Side-chain replacements in an antibody Fv against an RNA polymerase alpha C-terminal domain protein

The target, an RNA polymerase alpha subunit C-terminal domain-containing protein from Sphingobacterium, has this sequence, possibly one domain of the whole: MKEFEIDIYLEGVKTRINLRKMDYTSLRNLSLKLQRLLGDNRYIHELVLESDLFYFRQELSGKTVSALHKNGIITVADLMACSYGDLAAIGGLGNKSLSEISGFVKELGKWPIEF

The starting Fv is: VH: QVHLVQSGSELKKPGASVKVSCKASGYTIYIRFYKWVRQAPGQGLEWMGWINTKTGKPAYAQGFTGRFVFSLDTSVDTAFLEISSLKTEDTGIYYCATNVLERSSDPRDPYTTRPVWGRGTLVTVSS VL: QSVLTQPPSASGTPGQSVNISCSGSSSNIGSNYVYWYQQLPGTAPKLLIYRNDERPSGVPDRFSGSKSDTSASLAISGLRSEDEADYYCATRDSGTGTVLFGGGTKLTVL

The site is mostly helical, with acidic residues (Glu46, Glu50, Asp78, Asp86) around a largely nonpolar patch (Leu49, Ala77, Met80, Ala81, Cys82). It extends to a loop at Gly72 and to the C-terminal tail. Numbering is sequential along each chain; binder residues are marked VH or VL, and unmarked residues are the target's.

Nothing here is measured: the structures are predicted, and every effect is judged from the computed interface. Each candidate is built on and compared with the parent, the best design so far.

The first candidate combines VH T113D with VL N32K/R92P. VH Thr113 hydrogen-bonds to the backbone of Trp111 and Ile113, VL Asn32 grazes Tyr84, and VL Arg92 hydrogen-bonds to the Gly85 backbone. The candidate is a poorer predicted binder and is dropped. It has no reliable pose, so the cause is uncertain, though proline cannot supply arginine's hydrogen bond.

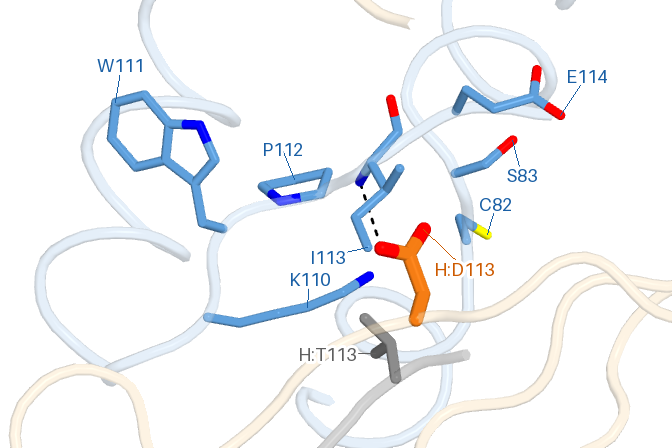
VH T113D near target Trp111, Pro112 and Ile113, with the old side chain gray, the new one orange and target residues blue. Here and below, any dashes link polar atoms that lie close in one sampled model; some don't hold up in repeat predictions, and the text doesn't count them.

VH P110Y replaces a proline lying against Arg42 and His45. The prediction is essentially unchanged, and the parent stays. The pose shifts and the tyrosine rests on His45 alone, apparently trading one fit for an equivalent one.

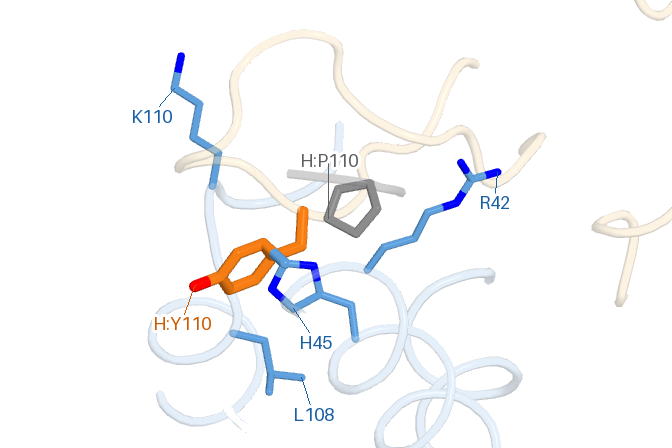
VH P110Y beside target Arg42 and His45.

VL T98V alters a CDR-L3 threonine with no lasting target contact. It comes out level with the parent and is not kept. Valine makes no steady contact either, which probably explains the indifference.

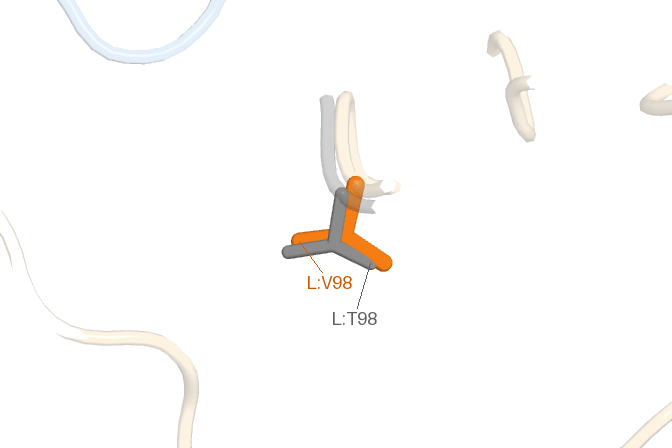
VL T98V, with the old binder laid onto the new pose and no target residue close enough to draw.

Next is VH K35L/R108L/Y111K. VH Lys35 forms a salt bridge with Asp86 and a hydrogen bond to Ser83, and VH Arg108 brushes His45. VH Tyr111 lies against His45, Glu46 and Leu49, hydrogen-bonding to the glutamate. The set is computed to be unfavorable and is discarded. No dependable pose emerges, but losing both a charge pair and an aromatic contact is a plausible cause.

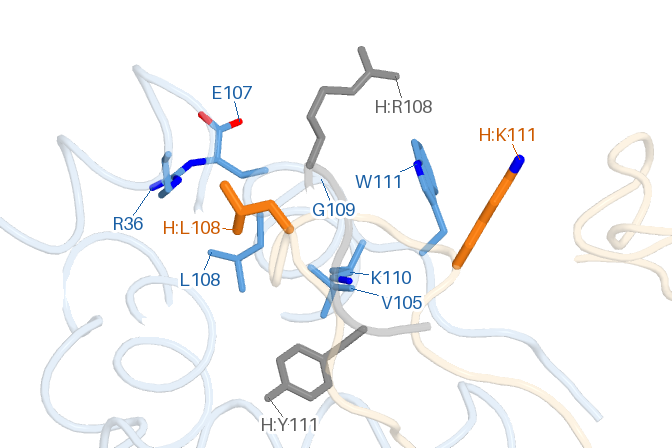
VH Y111K/R108L, laid onto the parent's pose, near target Lys110 and Trp111.

VH R32K/N52Y comes with VL R51Y. VH Arg32 pairs with Asp78 and contacts Cys82, VH Asn52 skims Asn71, and VL Arg51 leans on Trp111. By the score this is a tie, so the parent stands. The lysine preserves the salt bridge, and the VH and VL tyrosines hydrogen-bond to the backbone of Gly72 and Pro112, respectively. The lost bond from VH Lys35 to Ser83 may offset these gains.

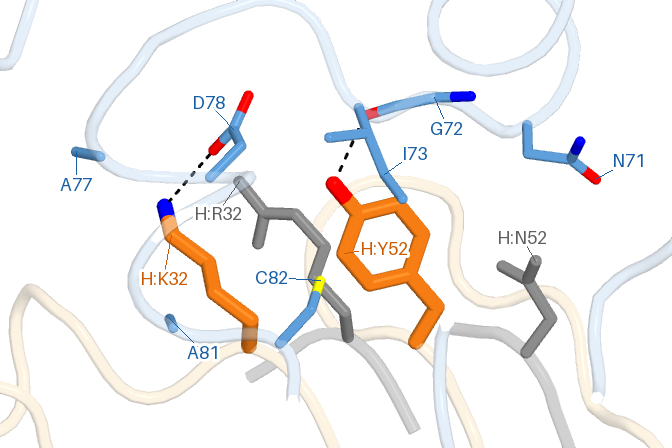
VH R32K/N52Y near target Asn71, Gly72, Asp78 and Ala81.

VH Y30I removes a tyrosine that hydrogen-bonds to Glu50 and sits against Ala77. Predicted binding holds steady, and the replacement is set aside. Isoleucine has no lasting contact, suggesting that the tyrosine contributes little.

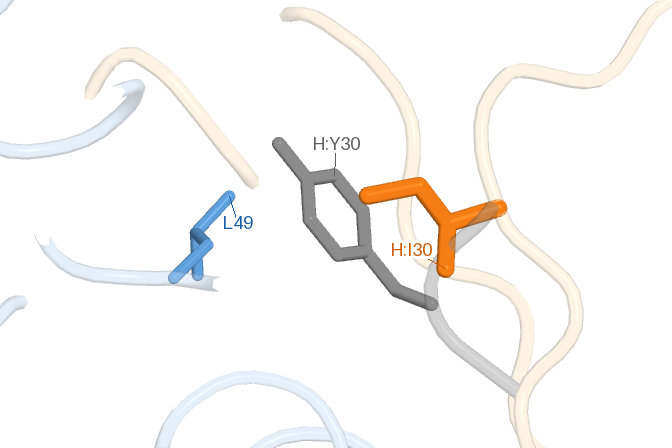
VH Y30I near target Leu49, with the old binder laid onto the new pose.

VH T113Q lengthens the threonine that bonds to the backbone of Trp111 and Ile113. The effect is computed to be neutral, leaving the parent in place. Glutamine bonds instead to the backbone of Mee80 and Cys82 and touches Pro112, seemingly an even exchange.

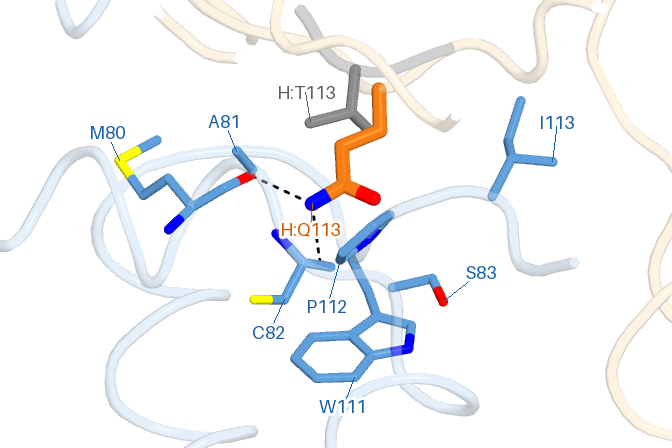
VH T113Q among target Met80, Cys82 and Pro112.

VH Y30W enlarges the ring that meets Glu50 and Ala77. The candidate is neither ahead nor behind in the prediction and is not adopted. Tryptophan retains Ala77 but loses the hydrogen bond, again implying that this bond is dispensable.

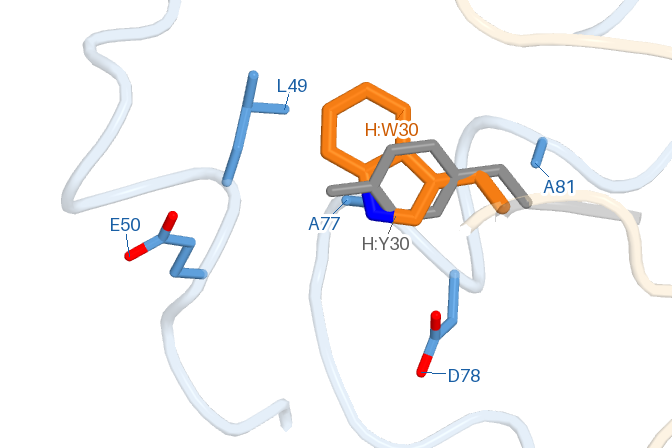
VH Y30W near target Glu50 and Ala77.

In VH R32Q/P107S/P110Y, the outgoing arginine contacts Asp78 and Cys82, VH Pro107 grazes Asp40 and Asn41, and VH Pro110 meets Arg42 and His45. This is a far better predicted binder and becomes the parent. VH Gln32 gives up the salt bridge, hydrogen-bonds to the Asn71 backbone and nestles against Ile73 and Cys82. VH Ser107 has no steady contact, while VH Tyr110 lies on Arg42 and Tyr43. A neutral amide may suit this partly nonpolar spot, and serine may relax CDR-H3. However, only VH P110Y has been tried alone, to no effect, so the credit belongs to the combination.

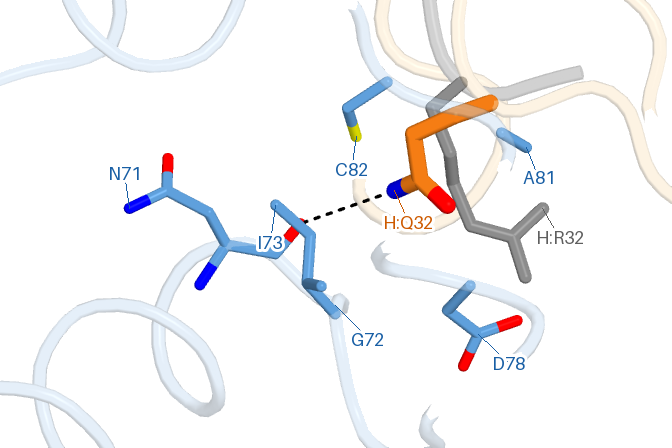
VH R32Q beside target Asn71, Ile73, Asp78 and Cys82.

VH T55V/L101E is joined by VL R92H. VH Thr55 touches Asn71, VH Leu101 covers Ala77, Met80 and Ala81, and VL Arg92 now pairs with Asp86 as well as bonding to Gly85. The candidate is markedly inferior by the score and is dropped. Without a trustworthy pose the cause remains a guess, but glutamate on a nonpolar patch should be costly, and histidine is a weak partner for aspartate.

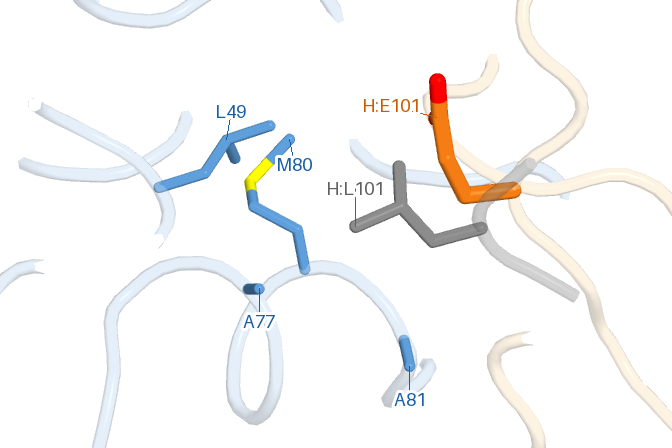
VH L101E, laid onto the parent's pose, facing target Ala77, Met80 and Ala81.

VH T113W is paired with VL Y33I/R51W. In this parent VH Thr113 only skims Met80, Pro112 and Ile113, VL Tyr33 rests on Tyr84, and VL Arg51 has no steady partner. The set is predicted to destabilize the complex greatly and is not kept. VH Trp113 meets Met80, Trp111 and Pro112, VL Ile33 retains Tyr84, and VL Trp51 reaches Lys106 and Ile113. These contacts do not explain the loss, although the added bulk may disturb the fit.

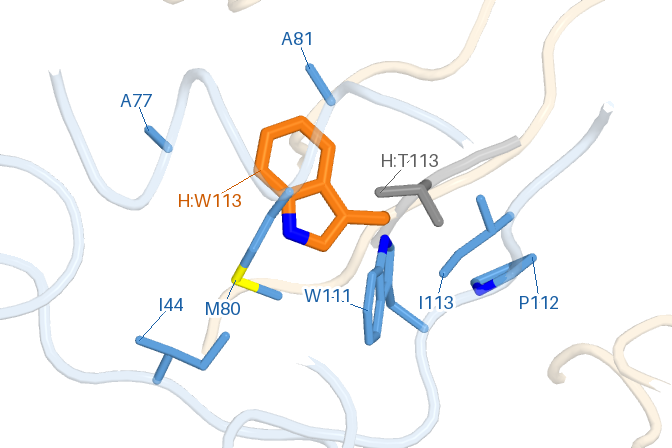
VH T113W among target Met80, Trp111 and Pro112.

VH D109S changes an aspartate that has lost its original salt bridge to Lys110 and now just brushes Ile44. The prediction hardly moves, nor does the parent change. Serine makes no lasting contact, so the position seems peripheral.

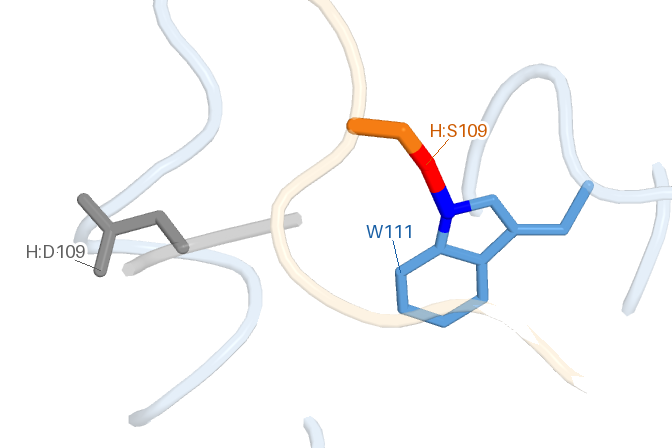
VH D109S near target Trp111, with the old binder laid onto the new pose.

Another candidate carries VH Y30E/R114P and VL R92N. VH Tyr30 lies on Ala77, VH Arg114 grazes Ile113, and VL Arg92 engages Gly85 and Asp86. It comes out far behind in the prediction and is discarded. VH Glu30 sits close to the like-charged Asp78, VH Pro114 has no steady contact, and VL Asn92 keeps the Gly85 bond but not the salt bridge. VH Tyr111 also loses its Glu46 hydrogen bond and Leu49 contact. Since isoleucine and tryptophan are tolerated at VH 30, any harm there probably comes from charge, though the replacements cannot be separated.

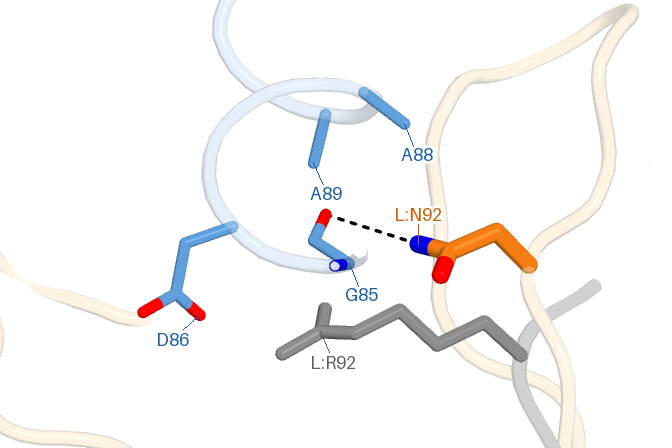
VL R92N beside target Gly85 and Asp86.

VH P115F replaces a CDR-H3 proline in marginal contact with Ile113 and Glu114. It is superior by the score and becomes the parent. The phenylalanine merely brushes Glu114, so target contacts do not account for the gain; an effect on loop shape is possible.

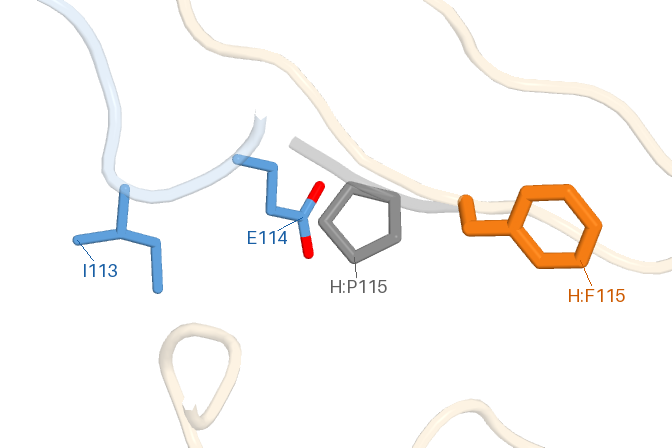
VH P115F near target Ile113 and Glu114.

VH N99E/R114K/F115L alters three lightly engaged residues: VH Asn99 skims Ala81, Ser83 and Asp86, while the other two graze Glu114. The result is a poorer predicted binder, and the parent is retained. VH Glu99 lies against Ser83 and close to Asp86, and neither the lysine nor the leucine holds a contact. Charge repulsion and loss of the phenylalanine could both contribute.

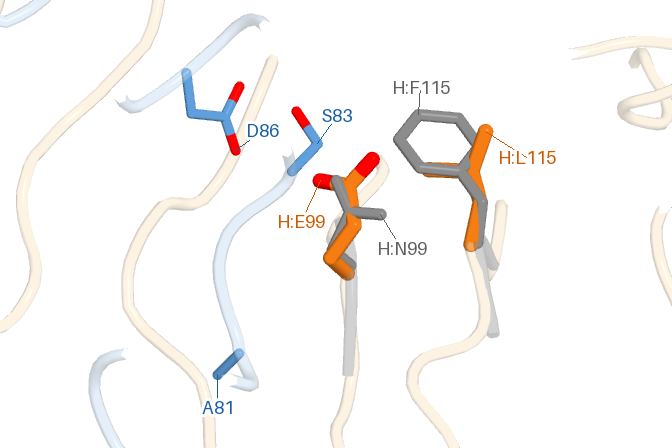
VH N99E/F115L with target Ala81, Ser83 and Asp86.

VH Y110I removes a ring now resting on Arg42 and Glu46. It is computed to make no real difference and is not carried forward. Isoleucine touches Tyr43 instead, suggesting that this position does not need an aromatic side chain.

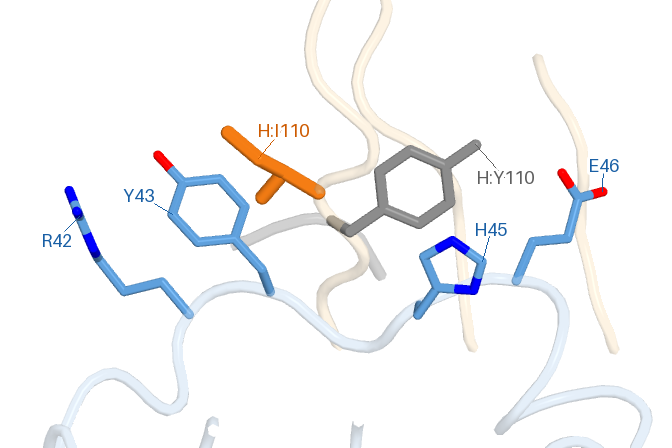
VH Y110I near target Arg42, Tyr43 and Glu46.

VH T55L is combined with VL Y50F/G97L. VH Thr55 meets Asn71, VL Tyr50 meets Glu114, and VL Gly97 is just within reach of Ala89. The candidate is on a par with the parent by the score and is left aside. VH Leu55 adds Gly72, VL Phe50 spans Ile113 to Phe115, and VL Leu97 settles on Ala89. Extra nonpolar contact at these edges apparently buys little.

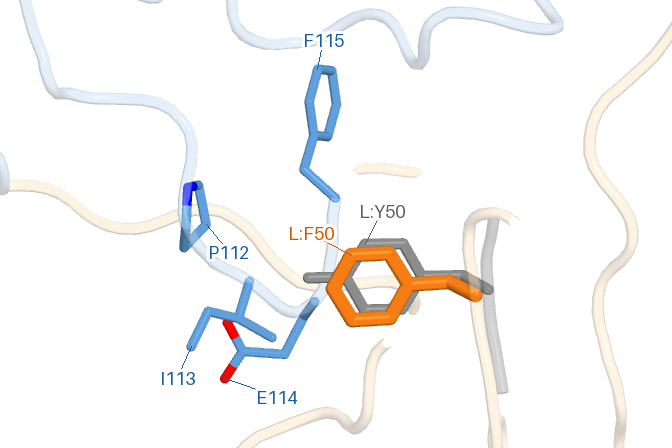
VL Y50F along target Ile113, Glu114 and Phe115.

The best design overall carries VH R32Q/P107S/P110Y/P115F. It is a far better predicted binder than the start, with an interface modelled at moderate confidence. Its sequence is: VH: QVHLVQSGSELKKPGASVKVSCKASGYTIYIQFYKWVRQAPGQGLEWMGWINTKTGKPAYAQGFTGRFVFSLDTSVDTAFLEISSLKTEDTGIYYCATNVLERSSDSRDYYTTRFVWGRGTLVTVSS VL: QSVLTQPPSASGTPGQSVNISCSGSSSNIGSNYVYWYQQLPGTAPKLLIYRNDERPSGVPDRFSGSKSDTSASLAISGLRSEDEADYYCATRDSGTGTVLFGGGTKLTVL

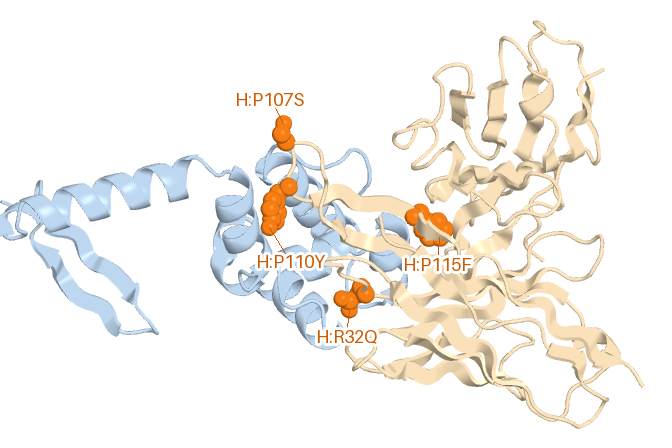
The final complex, target pale blue and binder pale orange, with side chains that differ from the start as orange spheres.

The predictions favor a binder that covers the nonpolar patch and offers positive charge to the nearby aspartates. That means a hydrophobic VH Leu101 over Ala77, Met80 and Ala81, with aromatic VH Phe33 and VH Trp50 around Asp86 and Ile90, and VH Tyr111 against Glu46 and Leu49. VH Lys35 and VL Arg92 pair with Asp86, and VH Lys54 with Asp78. These preferences rest on modelled contacts and grouped replacements, as does the case for a neutral amide at VH 32 reaching the Asn71 backbone. The one isolated gain is phenylalanine at VH 115, while VH 30, 109 and 110 and VL 98 allow some variety.

The predictions disfavor sets that put glutamate at VH 30, 99 or 101, remove VH Lys35 or VL Arg92, or place tryptophans together at VH 113 and VL 51. Above all, they argue against bringing more negative charge to this already acidic face.